Side-chain replacements in a minibinder against a nitrite reductase subunit

The target was the assimilatory nitrite reductase [NAD(P)H] small subunit.

Target sequence: MIQTKEKIKVMRAEDLPIQIGKEVQMKGMSIVLFRLSNGDIRAVENRCPHKNGPLAEGIVSGEFVFCPLHDWKISLLTGEVQKPDDGCIQTYEVEVIDDDIYIYM

Starting binder sequence: GIEIREVKLDGTRVLLRPLEPDEPLPGRPRPPAARNSILYYEVRNATDEDAERIRRKVKEEYRKRGRNNVVVAFERADEDRVFIMVKELPQ

A model of the two together, with the target as the first chain:
Amino acid sequence: MIQTKEKIKVMRAEDLPIQIGKEVQMKGMSIVLFRLSNGDIRAVENRCPHKNGPLAEGIVSGEFVFCPLHDWKISLLTGEVQKPDDGCIQTYEVEVIDDDIYIYM
Amino acid sequence: GIEIREVKLDGTRVLLRPLEPDEPLPGRPRPPAARNSILYYEVRNATDEDAERIRRKVKEEYRKRGRNNVVVAFERADEDRVFIMVKELPQ
Repeated sequence: MIQTKEKIKVMRAEDLPIQIGKEVQMKGMSIVLFRLSNGDIRAVENRCPHKNGPLAEGIVSGEFVFCPLHDWKISLLTGEVQKPDDGCIQTYEVEVIDDDIYIYM
Repeated sequence: GIEIREVKLDGTRVLLRPLEPDEPLPGRPRPPAARNSILYYEVRNATDEDAERIRRKVKEEYRKRGRNNVVVAFERADEDRVFIMVKELPQ
């Protein structure tokens, strides 16, 4: 059985400010969207693997977010926690069509 | 609010210059003003390795002053400048 991902409209791109995370609930998952300083839009699981810190409340710098609980640094491109810590989070493919943000889940 | 002007790194004083609220960032806009605004501190002539150590010391300075619900990050602005970024979260 091959499962295909569902394309889900999330929000308008103009409503996503630079570096401020916007949490959305999709398919029972808490997902956060970030607009990076280079304009890229990333979507990841809104949960730090350490102690479930809400990444939406963190600080974005370049491709990374710093978790608000213990400052774990996590790549928004790969979902990988940066050394000296370890772990990973789910990332989601993002597409922008006519100023609407879609994610694939 | 809390304002940090220096930290010590291996006995050496490292100066932190807080940016004014309207002071532009090099090459990009500041995030929109919102609840939990980010404070930026400029540090000159620090390696990225030193910046990570400075970030941890800044977080400790906030903790020492009773501010435990903060996230501290850093970002390299250019060859000469690093920003230490502090965001206090509601309790």

All structures, and all gains or losses in binding, were computed rather than measured.

The first step, K87Y, likely made the binder a much looser one than the starting design. From strand 5, K87 had hydrogen-bonded to the backbone of target E57 and lain against target I59. With tyrosine, no reliable complex was predicted, perhaps because a rigid ring could not mimic lysine's flexible stem and terminal amine. The starting design remained the current lead.

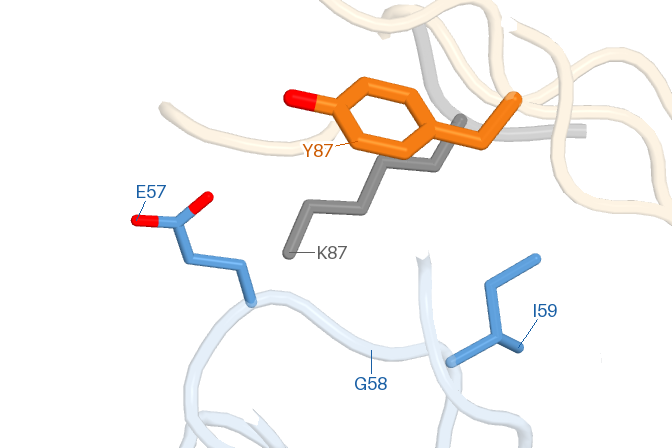
K87Y is shown with the old side chain in gray, the new one in orange, and target E57, G58 and I59 in blue. These views use one predicted model apiece and draw its polar contacts as dashes; some don't hold up in repeat predictions, and the text doesn't count them.

Relative to the current lead, A34D/V71N gave a better predicted binder. Loop residue A34 had only grazed target I20, and D34 made no lasting contact. On strand 4, V71 had rested against target I59, F66 and P68. N71 still met I59 and P68, and added hydrogen bonds to target D71 and the backbone of target I59 and C67. An amide can satisfy backbone groups that valine merely covers, a plausible source of the gain, although this step did not separate the replacements. Both were carried forward.

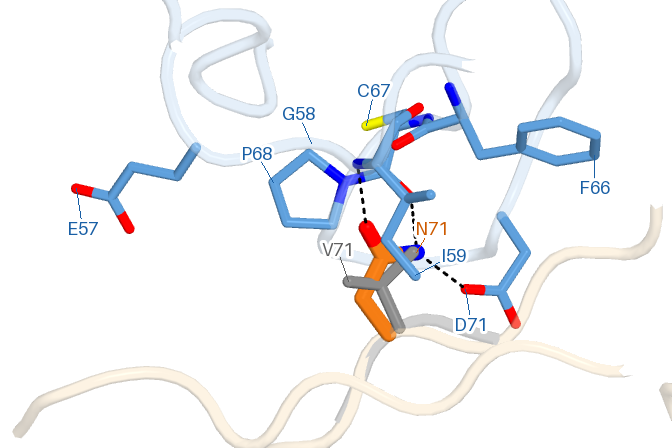
V71N is shown among target I59, F66, C67, P68 and D71.

With T12V/P26E/F74P, predicted binding came out stronger than for the current lead. Binder positions 12 and 26 had no steady contact with the target before or after. On strand 4, F74 had only brushed target S61 and F66, whereas P74 settled against F66. Binder R28 lost its hydrogen bond to target Q19. Proline often sits well against an aromatic ring, but the credit belonged to the set, which was kept whole.

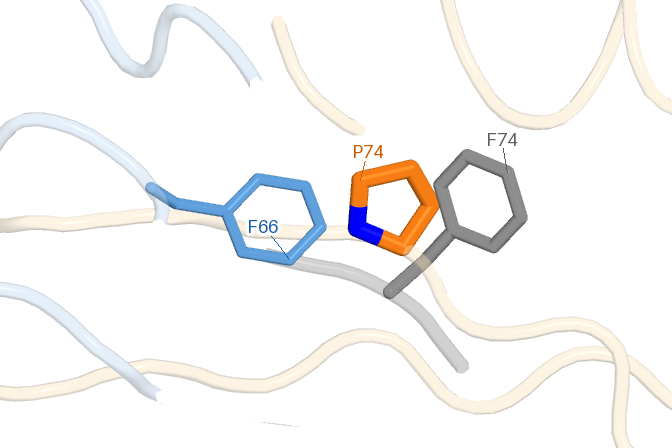
F74P is shown beside target F66.

P32M/K59Y/V72D likely made binding far looser than that of the current lead, and was dropped. Binder K59 had formed a salt bridge with target D71, the backbone of binder V72 had hydrogen-bonded to the same residue, and binder P32 had skimmed target I20. The variant could not be placed with confidence. Removing a positive charge while adding a negative one near the target aspartate may have been responsible.

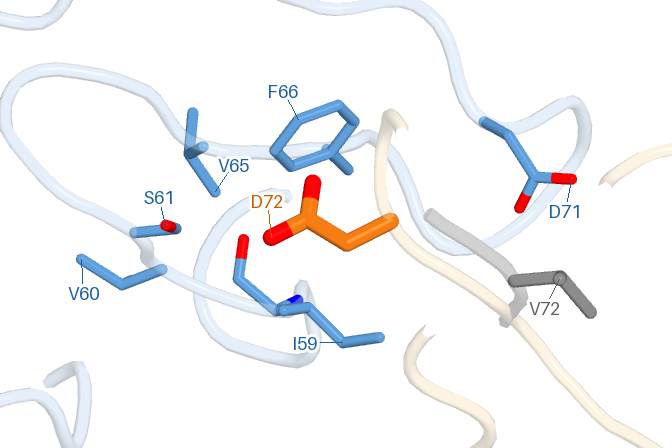
V72D is shown near target I59, F66 and D71, with the variant laid onto the earlier design's pose.

N71I made the design a poorer predicted binder than the current lead. Isoleucine touched target G58, I59 and P68, but the asparagine's hydrogen bonds vanished, as did the backbone bond from binder V72 to target D71. This single replacement suggested that the site valued polar bonding above extra hydrophobic surface. N71 stayed.

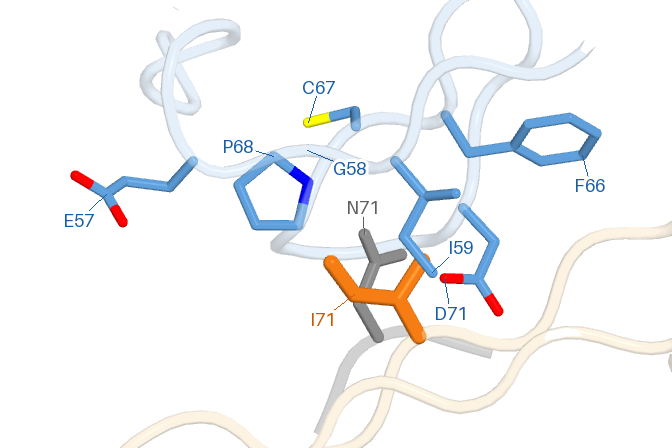
N71I is shown with target G58, I59, C67, P68 and D71.

With M85Q, computed binding came out stronger than for the current lead. On strand 5, M85 had lain against target I59 and S61. Glutamine, of similar reach, preserved the I59 contact and hydrogen-bonded to S61, so its amide was probably a better partner for the serine than methionine's thioether had been. Q85 joined the lead.

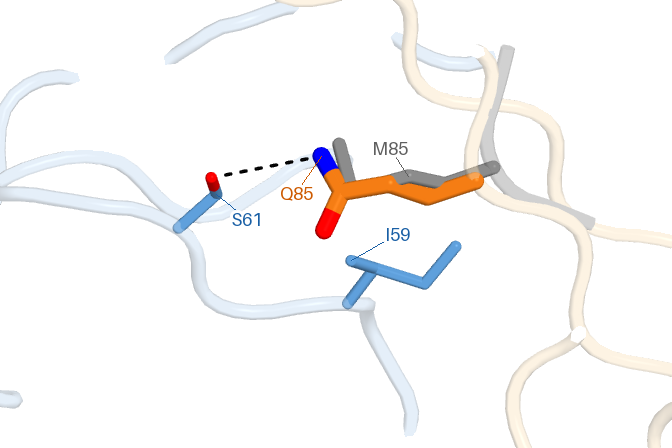
M85Q is shown beside target I59 and S61.

R28F/K59T likely produced a much looser binder than the current lead. Neither residue at binder position 28 engaged the target. On helix 2, T59 hydrogen-bonded to target D71, but the salt bridges from binder K59 and R55 were gone. Elsewhere, binder E52 paired with target K73 and binder R55 met target F66, while binder I38 left target I59. The new contacts apparently could not make up for the lost charge pairing, and the variant was set aside.

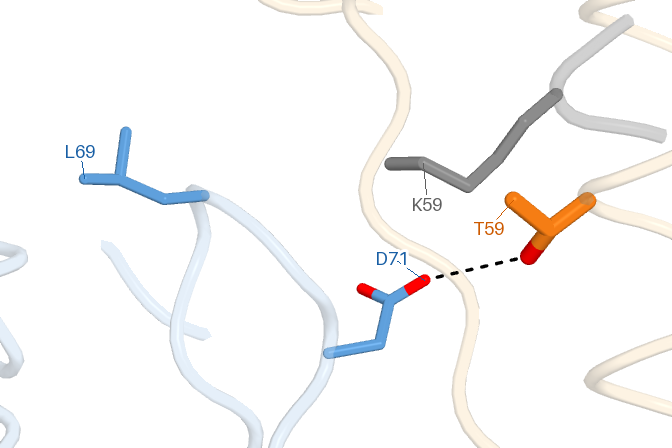
K59T is shown with target L69 and D71.

Relative to the current lead, V14I/D34A gave a roughly equivalent predicted binder and was not adopted. Neither position held a steady target contact, although binder P74 regained its contact with target F66, which came and went between models. Since restoring A34 had little apparent cost, N71 seemed the likelier source of the earlier A34D/V71N gain.

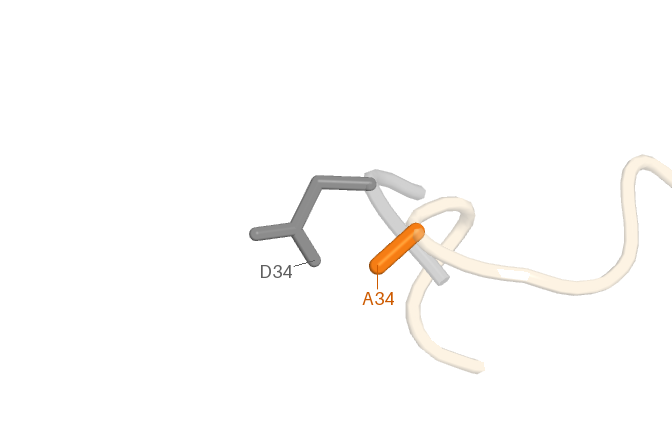
D34A is shown with no target residue close enough to be drawn.

With V14I/P24A, modelled binding came out about equal to that of the current lead, which was retained. Both positions again lacked steady contact. Binder R35 picked up contacts with target Q19 and the backbone of target V60, while binder I38 and E75 lost packing against target I59 and S61, respectively. These shifts may have offset one another.

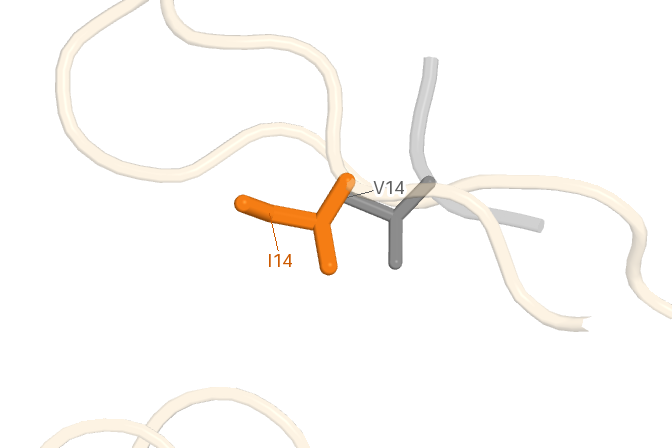
V14I is shown with no target residue within drawing distance.

P31V/R55Y likely loosened binding relative to the current lead, and was discarded. Binder P31 had rested on target Q19, whereas V31 only brushed target I18. Binder Y55 lay against target F66 but gave up arginine's salt bridge to target D71, and binder Q85 lost its hydrogen bond to target S61. The polar losses probably outweighed the new packing, though neither replacement was tested alone.

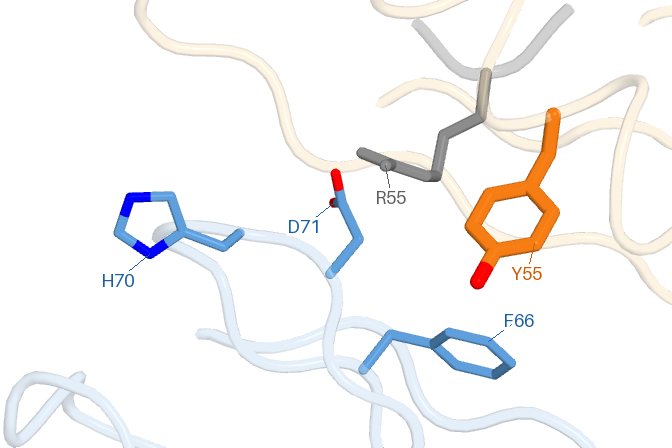
R55Y is shown with target F66, H70 and D71.

A73G made the design a far poorer predicted binder than the current lead. The methyl group of A73, on strand 4, had nestled against target I59 and F66, and without it no trustworthy complex emerged. Glycine may have both left a hydrophobic gap and made the strand less stable. Alanine was kept.

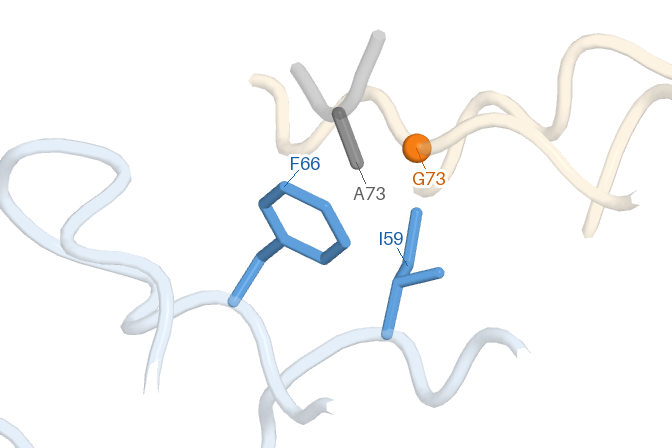
A73G is shown beside target I59 and F66.

With R55D/E75K, predicted binding came out much weaker than for the current lead. Binder R55 had paired with target D71, and binder E75 had hydrogen-bonded to target S61. After these charge reversals, the binder's placement was uncertain. Repulsion between binder D55 and target D71 was a reasonable explanation, but the lysine could also have contributed. Neither was retained.

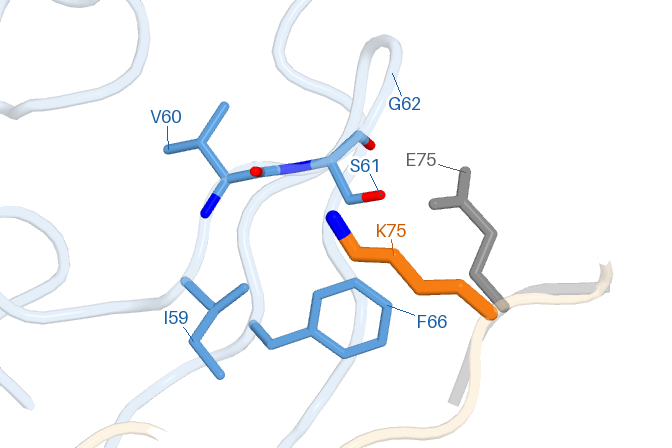
E75K is shown near target V60, S61 and G62, with the variant laid onto the earlier design's pose.

A73R likely made the binder far looser than the current lead, and was rejected. Where alanine had fitted against target I59 and F66, arginine yielded no dependable bound structure. Its long, charged side chain presumably could not be accommodated on that hydrophobic patch. Together with A73G, this suggested that binder position 73 needed a small, nonpolar side chain.

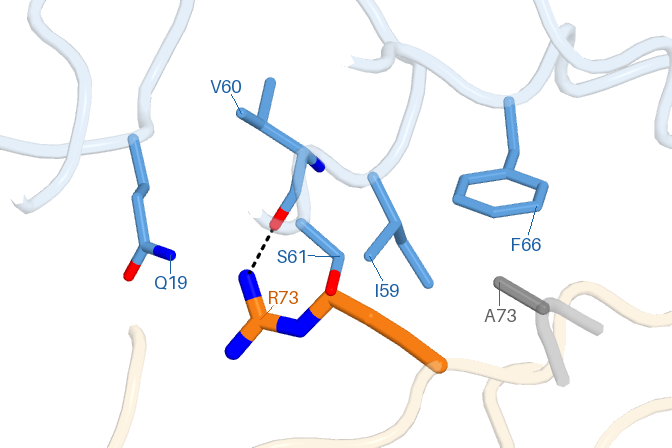
A73R is shown among target Q19, I59, V60, S61 and F66.

Relative to the current lead, N71K gave a much poorer predicted binder. Asparagine had bonded to target D71 and the backbone of target I59 and C67, but the lysine variant found no convincing position. Although a positive charge might seem to suit the nearby aspartate, lysine is longer and its side chain cannot accept hydrogen bonds. The site appeared to prefer the compact amide, which stayed.

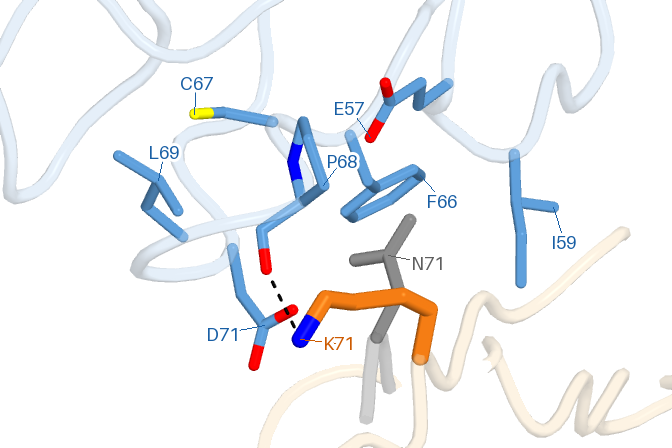
N71K is shown with target E57, I59, C67, P68 and D71.

With N71I/V72K/E75T, computed binding came out far weaker than for the current lead. These strand 4 residues had supplied hydrogen bonds to target I59, S61, C67 and D71, and the variant gave no reliable complex. N71I alone had been less damaging, so V72K, E75T or both probably added to the harm. The lead was unchanged.

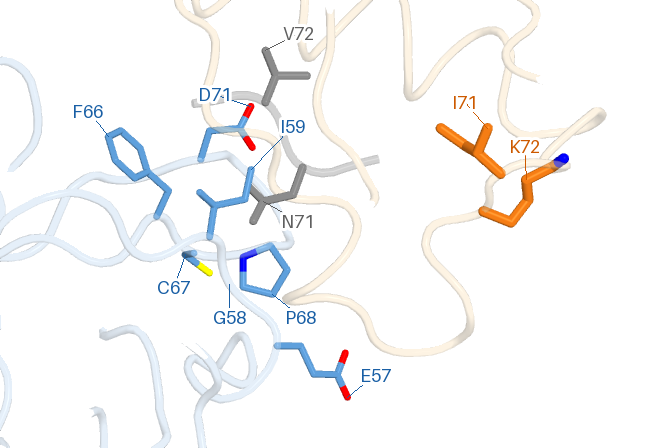
N71I and V72K are shown near target I59, C67, P68 and D71, with the variant laid onto the earlier design's pose.

R30I/Q85I likely left binding much looser than in the current lead, and was not kept. Binder I30 lay against target I18, which arginine had only skimmed. Binder I85 still touched target I59 but could not hydrogen-bond to target S61, and binder P32 and I38 lost their contacts with target I20 and I59. The result fitted a preference for glutamine at position 85 without isolating it.

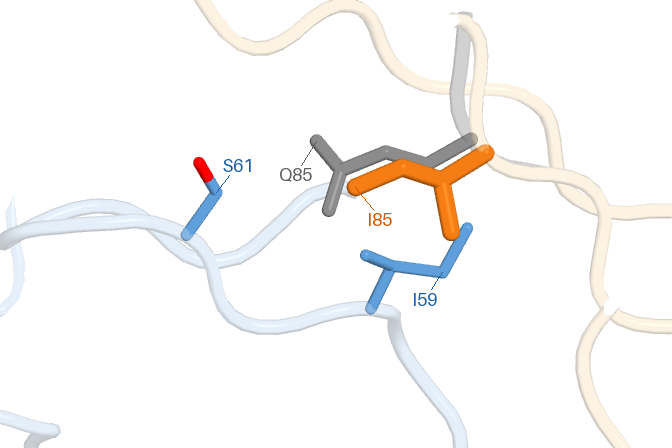
Q85I is shown beside target I59 and S61.

P31A/K59R gave a binder predicted to be about equivalent to the current lead, which stayed in place. Binder A31 only grazed target I18 and Q19, where proline had rested firmly on Q19. Binder R59 preserved the salt bridge to target D71, touched target H70 and hydrogen-bonded to the backbone of target L69. Set beside the tyrosine and threonine variants, this suggested that positive charge was what mattered at binder position 59.

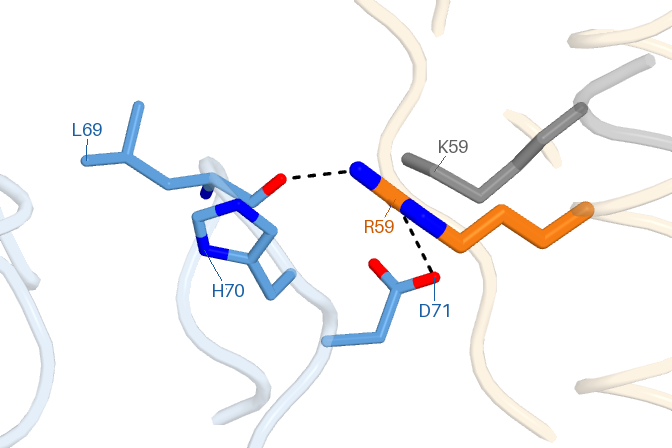
K59R is shown with target L69, H70 and D71.

With P24A/A77V, predicted binding came out stronger than for the current lead, and both replacements were carried forward. Neither position, in helix 1 and strand 4 respectively, had a steady target contact before or after. Binder P74 regained target F66 and binder E75 lost packing against target S61, but the same shifts had accompanied the neutral V14I/P24A step. That comparison hinted at a role for A77V, though the contacts did not explain the gain.

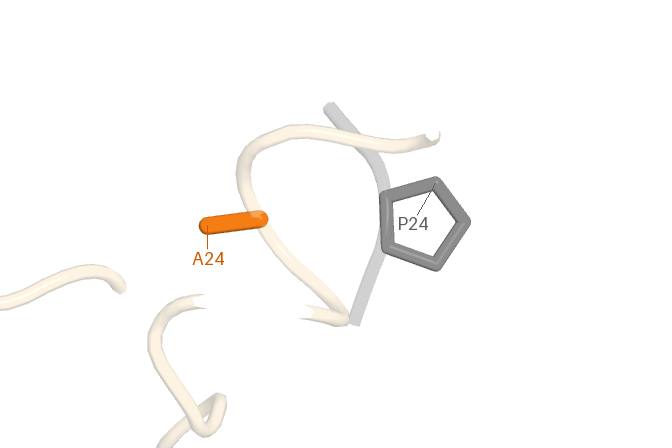
P24A is shown with the old binder laid onto the new pose and no target residue near enough to be drawn.

R35K/I38L/Q85W likely made the binder far looser than the current lead, and was discarded. Binder R35 had sat near the like-charged target K22, a mismatch that lysine would not relieve. Binder I38 and Q85 had both touched target I59, with Q85 also bonding to target S61. No credible complex was predicted, possibly because tryptophan crowded that site, although the other replacements could have shared the blame.

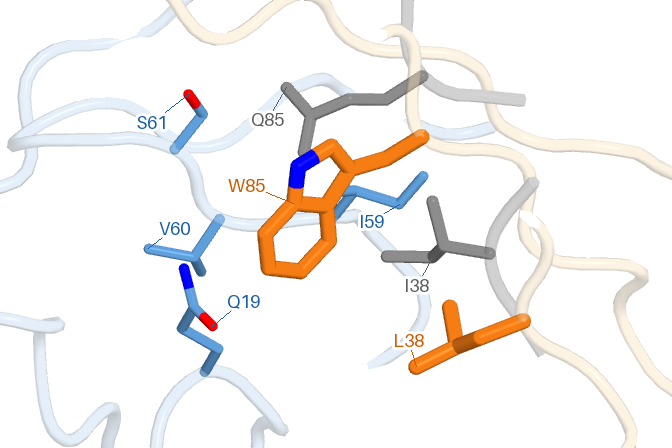
Q85W and I38L are shown with target Q19, I59, V60 and S61.

The best design overall carried T12V/P24A/P26E/A34D/V71N/F74P/A77V/M85Q. It was predicted to bind far better than the starting design, through a confidently modelled interface.

Final binder sequence: GIEIREVKLDGVRVLLRPLEPDEALEGRPRPPADRNSILYYEVRNATDEDAERIRRKVKEEYRKRGRNNVNVAPERVDEDRVFIQVKELPQ

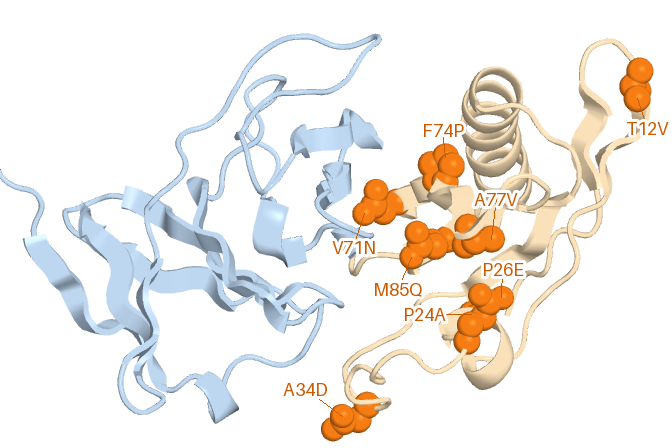
The whole final complex is shown with the target in pale blue, the binder in pale orange, and side chains that differ from the start as orange spheres.

The predictions favored a binder whose strands 4 and 5 covered target I59, F66 and P68 while hydrogen-bonding to the polar groups around them. On the binder, that meant asparagine at 71 for the target backbone and D71, alanine at 73 for the hydrophobic patch, glutamine at 85 for target S61, and lysine at 87 for the backbone of target E57. Binder P74 and E75 added contacts with target F66 and S61, though neither was tested alone. On helix 2, the favored designs faced target D71 with positive charges, arginine at 55 and lysine or arginine at 59.

The predictions disfavored isoleucine or lysine at binder position 71, glycine or arginine at 73, and tyrosine at 87. They also disfavored combinations that removed a positive charge from 55 or 59, or exchanged the amide at 85 for a branched or bulky hydrophobic group.